The target was a response regulatory domain-containing protein from unclassified Elusimicrobiota, possibly just one domain of it.

Target sequence: MGPDSKQILVIDDSALNRKYLEILLTNSGFRVHLAANGEEGLRKIETLHPDLVIMDVVMPNINGWEACRRIRAAIVNDSIPIVVITSKNTPQDMLQAFEVGANEFISKPIDESEMLAAVDRLLQRGEGSSVAQKA

Starting binder: MSEEERRRRERARRIEELVEELIRRLPGSGDSKEIARRVLDELEKRGIKLTREELQVIFRVLKRLLLRR

This is the structural model for those sequences.
Amino acid sequence: MGPDSKQILVIDDSALNRKYLEILLTNSGFRVHLAANGEEGLRKIETLHPDLVIMDVVMPNINGWEACRRIRAAIVNDSIPIVVITSKNTPQDMLQAFEVGANEFISKPIDESEMLAAVDRLLQRGEGSSVAQKA
Amino acid sequence: MSEEERRRRERARRIEELVEELIRRLPGSGDSKEIARRVLDELEKRGIKLTREELQVIFRVLKRLLLRR
Repeated sequence: MGPDSKQILVIDDSALNRKYLEILLTNSGFRVHLAANGEEGLRKIETLHPDLVIMDVVMPNINGWEACRRIRAAIVNDSIPIVVITSKNTPQDMLQAFEVGANEFISKPIDESEMLAAVDRLLQRGEGSSVAQKA
Repeated sequence: MSEEERRRRERARRIEELVEELIRRLPGSGDSKEIARRVLDELEKRGIKLTREELQVIFRVLKRLLLRR
């Protein structure tokens, strides 16, 4: 899109999910890159230096929790915002997201407004602190 | 703001206050993961059934209070 568009990398082994998120985020003005698995995603992070990563943690080869840990282990990537997508809304998944250093945690089915709000918040749109500001 | 949004904000505020109270009652341990686990266990003991939105609220509160700031 524009030269100042934020770059988002989507890592998900489902072609349907990748296409869905690509359309949603492109229509919202973001430049979207795709990876079909964690290893491809890690390589693309090093090449593209995306502004935000969206990662489905339910992947058959390398799960998204392990991929998140690897992103955080590379010191250049420590500040990249990571949104993890989980299959269920469970406390165990929330604790895992907390442990691996994810910045947001979203469960399936993906709500479009919830996803866009999280992305906007993490890319410095200010929505993440709105509760404190509006008090 | 719709009435439904107001109810969601009120539930989120109530859960945030409860989580802050639970953390305040815990000793000053340095293990943030263990504190997070104990908070979730206590909510379960109280029979609080968490929605997807409420888990996200708890996630953000825990990150704010335990990991930095």

Every structure and outcome described here was predicted by computation, and none was measured.

We begin with T51->S + F59->H, a candidate that ranked about level with the starting binder. The binder's T51, in a loop, had made a backbone hydrogen bond to the target's N89, which serine only grazed. On the binder's third helix, histidine kept the packing of F59 against target residues M94, A97, F98, N103, E104 and F105, and added a hydrogen bond to the backbone of A102. One flat ring could apparently stand in for another, though a gain and a loss may have cancelled. The starting binder remained the running best.

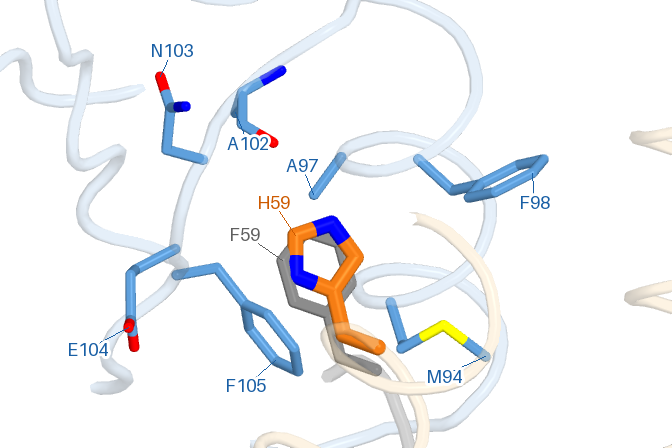
F59->H beside the target's M94, F98 and A102, with the old side chain in gray, the new one in orange and target residues in blue. The close-ups each come from a single predicted structure, whose polar contacts are dashed; a bond that most other predictions lack is treated as absent in the text.

R9->K left the ranking essentially unchanged. This position lay on the binder's first helix, where neither arginine nor lysine made steady contact with the target. Exchanging one positive charge for another there had little to act on, and the mutation was not kept.

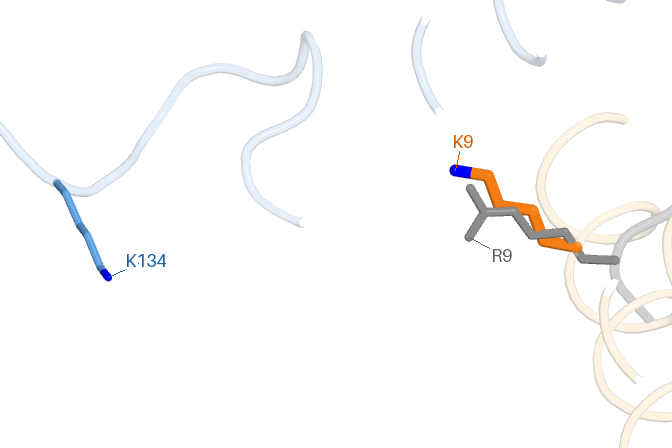
R9->K, with the target's K134.

Next came L40->W, which ranked lower. From the binder's second helix, leucine had rested on the target's P91, M94 and L95, a patch of nonpolar side chains. With tryptophan, the complex could not be modelled with confidence, so we have no new contacts to inspect. Tryptophan is hydrophobic too, but its rigid double ring may have been too bulky for the space.

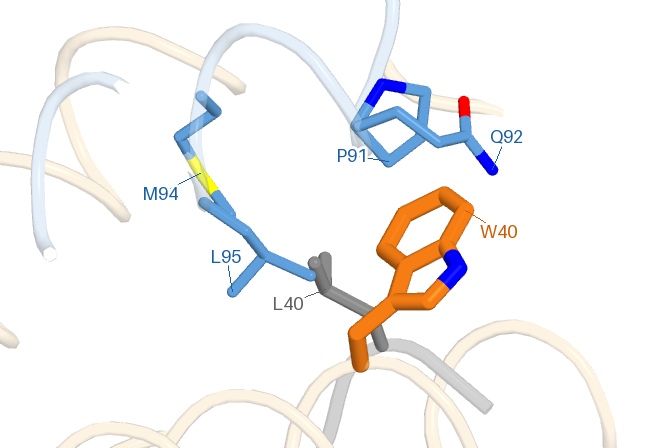
L40->W near the target's P91, M94 and L95.

With R52->H + Q56->W, both on the third helix, the candidate ranked below the running best. The binder's R52 had lain against the target's N89, hydrogen-bonded to the backbone of S107 and P109, and formed a salt bridge with E114. Its neighbor Q56 had hydrogen-bonded to E114 and the backbone of F105. No reliable pose emerged for the pair. Two rings might struggle to reproduce the bonds of these flexible polar side chains, but we cannot assign the loss to either mutation.

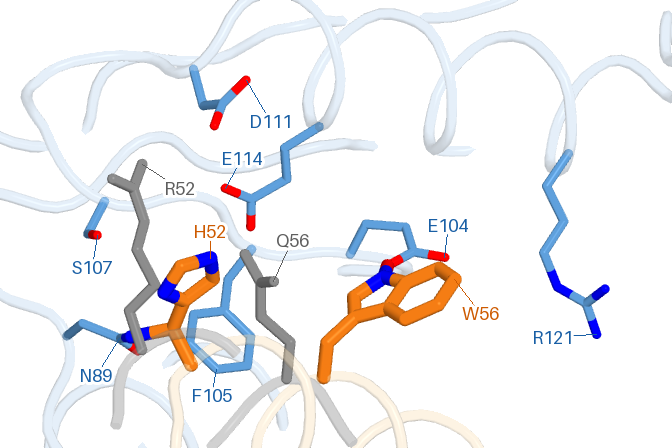
R52->H + Q56->W, with target residues including N89, F105, S107 and E114.

F59->E ranked far lower. Phenylalanine had been nestled among the target's M94, A97, F98 and the stretch from N103 to F105, and the glutamate version had no dependable placement. Histidine had preserved that packing, so some polarity seemed acceptable. Glutamate, however, removed the ring and would have brought a negative charge into largely nonpolar surroundings, close to the target's own E104. That is a plausible reason for so large a drop.

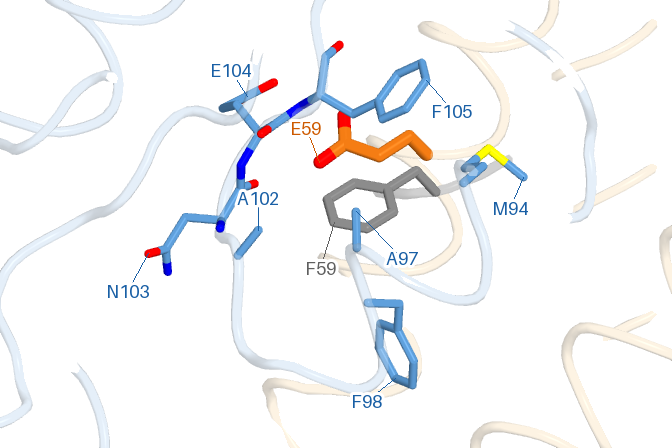
F59->E among the target's M94, A97, F98 and A102 through F105.

The candidate carrying L40->F + L55->E ranked lower. The binder's two leucines had approached the target's P91 from different helices, with L40 also covering M94 and L95, and L55 covering N89 and T90. After the change, the binder's position was uncertain. A stiff ring at 40 could have crowded the patch, and a charge at 55 could have been costly to bury; this candidate could not separate those possibilities.

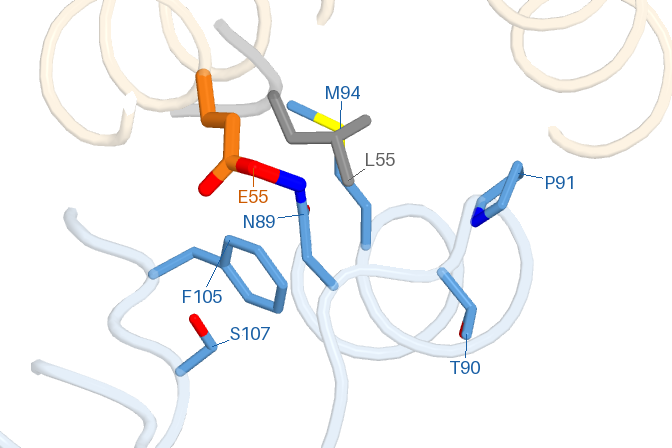
L55->E beside the target's N89, T90, P91 and M94.

For Q56->K, the ranking stayed about where it was. Like glutamine, the binder's new lysine hydrogen-bonded to the backbone of the target's F105. It also lay against E114 and formed salt bridges with both E104 and E114. Why did that bring no advantage? Perhaps because exposed charges are already well satisfied by water, so pairing them gains little. We still had the starting binder as the running best.

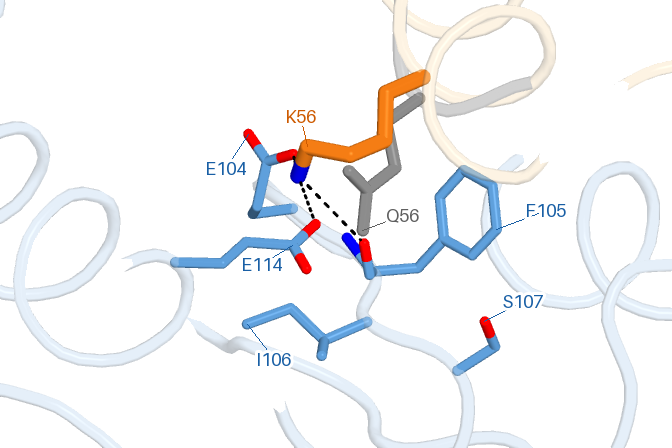
Q56->K with the target's E104, F105 and E114.

A36->L, on the second helix, ranked lower. The binder's small alanine had sat directly against the target's F98, whereas leucine gave no trustworthy model of the complex. The likely reading is that the helix passed too close to that ring to leave room for a larger side chain.

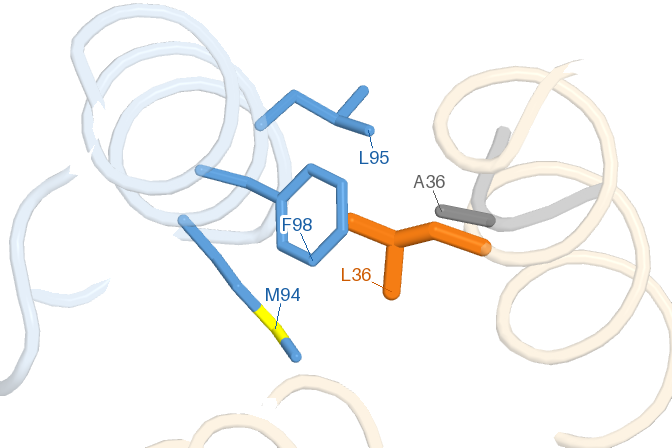
A36->L near the target's M94, L95 and F98.

At the same position, A36->E ranked about the same as the running best. The binder, however, took a different pose. Where alanine had met the target's F98, glutamate hydrogen-bonded to S14 and leaned on L16, on another part of the surface. The similar rank therefore did not show that glutamate fitted the original site. Neither larger residue had retained that arrangement, and alanine stayed.

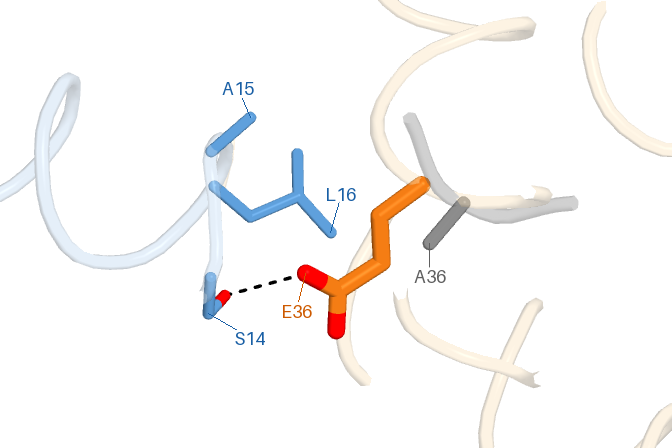
A36->E with the target's S14, A15 and L16, the old binder overlaid on the new pose.

Then came K63->R, and this candidate ranked higher. On the binder's third helix, lysine had packed against the target's F98 and hydrogen-bonded to the backbone of A102. Arginine did both and also reached N103. Its broad, flat tip probably offered more packing surface while still donating a hydrogen bond. Although the salt bridge from the binder's K33 to the target's E99 dropped out of this model, the candidate became the running best.

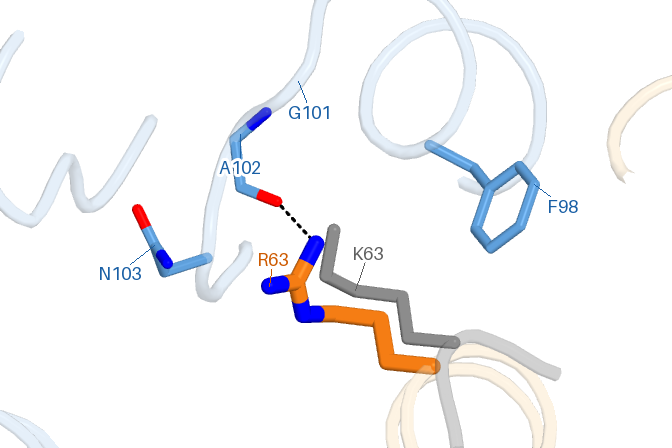
K63->R beside the target's F98, A102 and N103.

L62->F ranked higher than that R63 design. Phenylalanine, one position earlier on the same helix, met the same target residues as leucine had, M94 and F98. Around it, the binder's I58 gained contact with M94, and F59 with A102. A ring suits both methionine and phenylalanine as a neighbor, and it may have filled this space more snugly. F62 was carried forward alongside R63.

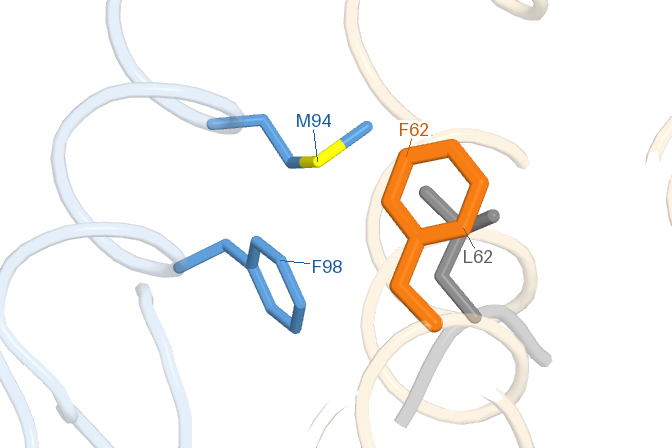
L62->F against the target's M94 and F98.

K33->L + R52->G moved the ranking higher. On the binder's second helix, leucine gave up lysine's ability to pair with the target's E99, but packed against it and L95. Glycine at 52 lost arginine's backbone hydrogen bonds and its salt bridge to E114, only brushing N89 and S107. Meanwhile, the binder's Q56 left its bond to the target's F105 backbone, settled against I106, and hydrogen-bonded to both the backbone and side chain of S107. Either the added nonpolar contact or this rearrangement could have helped. Both mutations entered the running best.

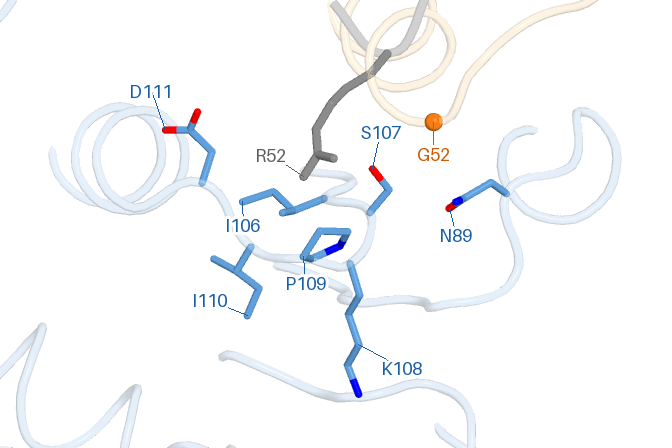
R52->G near the target's N89 and I106 through D111.

With F62->I + R63->G, the candidate ranked far lower. Isoleucine still touched the target's F98 but lost M94. Glycine hardly reached F98, and arginine's contact with N103 and bond to the A102 backbone were gone. Elsewhere in the binder, L66 lost F98, while Q56 lost its bonds to S107 and picked up contact with N89. Shrinking adjacent side chains probably loosened the packing, and glycine can also destabilize a helix, though the share of each mutation is unknown. F62 and R63 stayed.

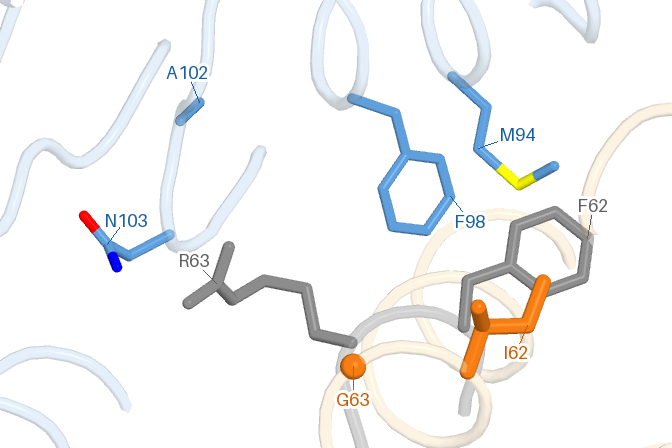
F62->I + R63->G with the target's M94, F98, A102 and N103.

A12->R made no real difference to the rank. We were back on the binder's first helix, and even the long arginine found no lasting contact with the target, just as alanine had found none. The mutation was left behind.

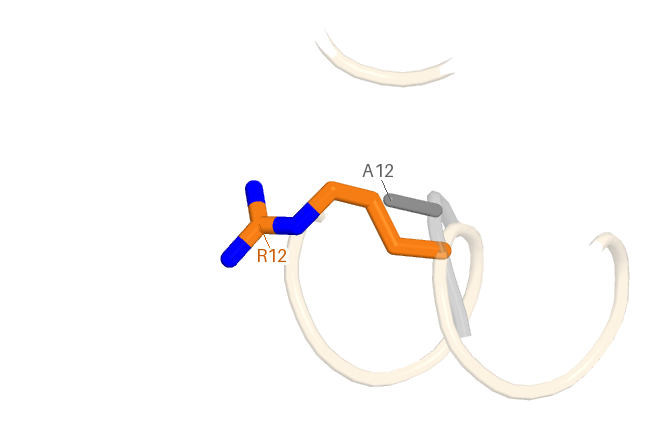
A12->R, with no target residue near enough to be drawn.

The pair L40->M + E53->K ranked above the running best. Methionine covered the same target residues as leucine, P91, M94 and L95, and its flexible chain may have adapted where the rings tried earlier could not. On the third helix, the binder's E53 had only skimmed the target's S107. Lysine there hydrogen-bonded to the backbone of P109 and formed a salt bridge with E114, recovering interactions once supplied by R52. A positive charge makes sense beside this acidic region, but neither mutation was tested alone. Both were carried forward.

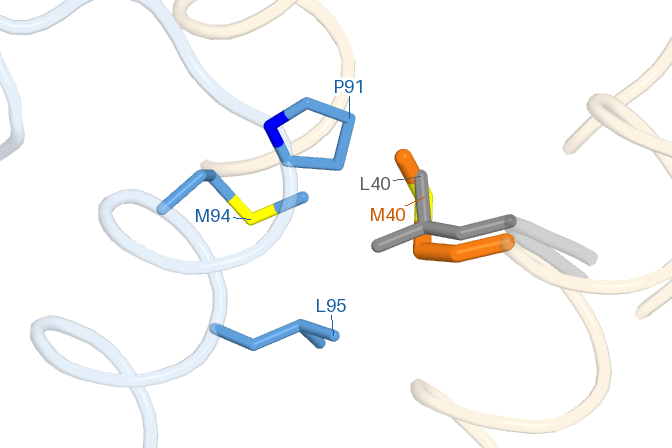
L40->M against the target's P91, M94 and L95.

Q56->S ranked about even with that design. Glutamine had packed against the target's F105 and I106 and hydrogen-bonded to S107 and E114. Serine gave up the packing and the S107 bonds, but kept a bond to E114 and made one to the F105 backbone. The binder's K53 switched its salt bridge from the target's E114 to D111. This polar region seemed to offer interchangeable partners, which would also fit the earlier result with lysine at 56. Glutamine was retained.

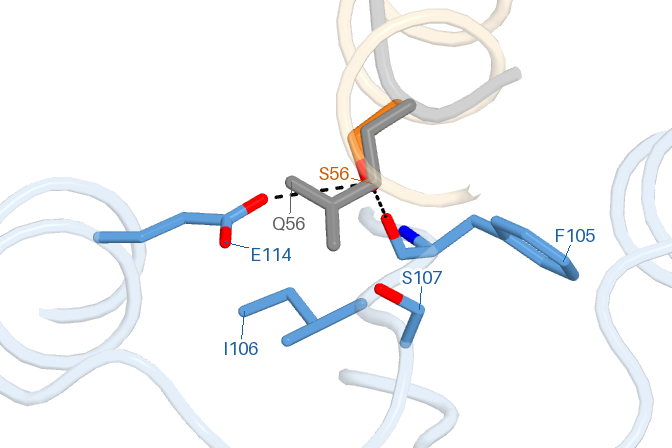
Q56->S with the target's F105, I106, S107 and E114.

Q56->S + F59->H also ranked close to the running best. Serine again bonded to the target's E114 and F105 backbone, and the binder's K53 again turned to D111. Histidine kept most of phenylalanine's packing, trading its contact with the target's A102 for a hydrogen bond to that residue's backbone, while the binder's L55 gained contact with F105. Since serine alone had changed little, histidine appeared roughly neutral too. Neither was adopted.

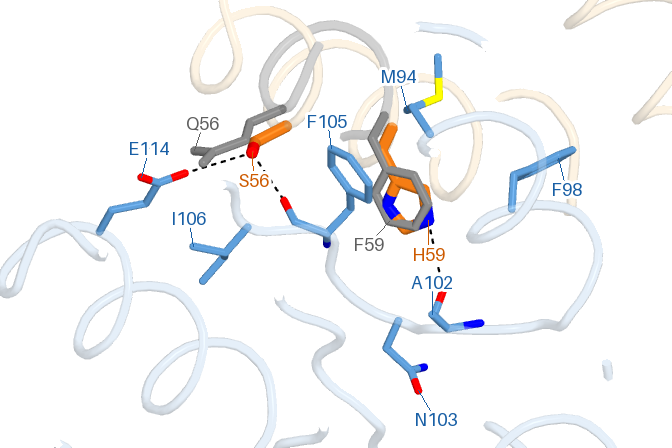
Q56->S + F59->H, with target residues including M94, F98, A102, F105 and E114.

The best design overall thus carried K33->L + L40->M + R52->G + E53->K + L62->F + K63->R. It ranked far higher than the starting binder, and its interface was predicted with confidence.

Final binder: MSEEERRRRERARRIEELVEELIRRLPGSGDSLEIARRVMDELEKRGIKLTGKELQVIFRVFRRLLLRR

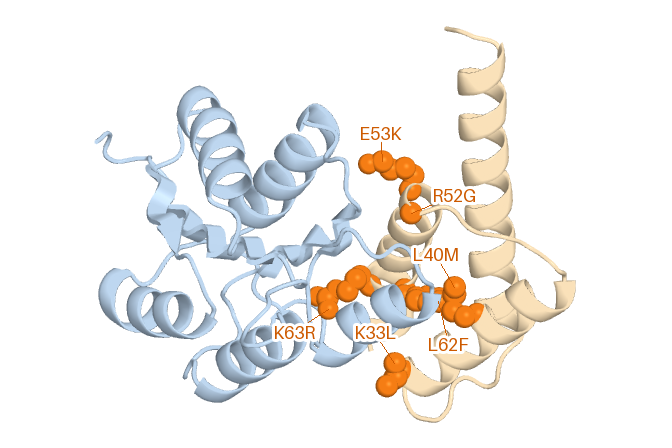
The whole final complex, with the target in pale blue, the binder in pale orange and side chains that differ from the start as orange spheres.

So what did this target want? The predictions favored close packing around its M94 and F98, supplied by the binder's second and third helices. That meant a ring at binder position 59, phenylalanine or histidine, with phenylalanine at 62 and arginine at 63, whose tip could bond to the target's A102 backbone. A small alanine at 36, together with S32, L66 and L67, completed the binder's cover of F98. Near the target's P91, the favored designs had flexible nonpolar side chains: methionine or leucine at 40, and leucine at 55.

At the polar edge, they favored a hydrogen-bond donor at binder position 56, where glutamine, lysine and serine all served. The final design also paired its K53 with the target's E114 and its R60 with E104, although extra salt bridges did not automatically raise the rank. The predictions argued against glutamate at 59, larger side chains at 36, bulky rings at 40, and shrinking 62 and 63 together.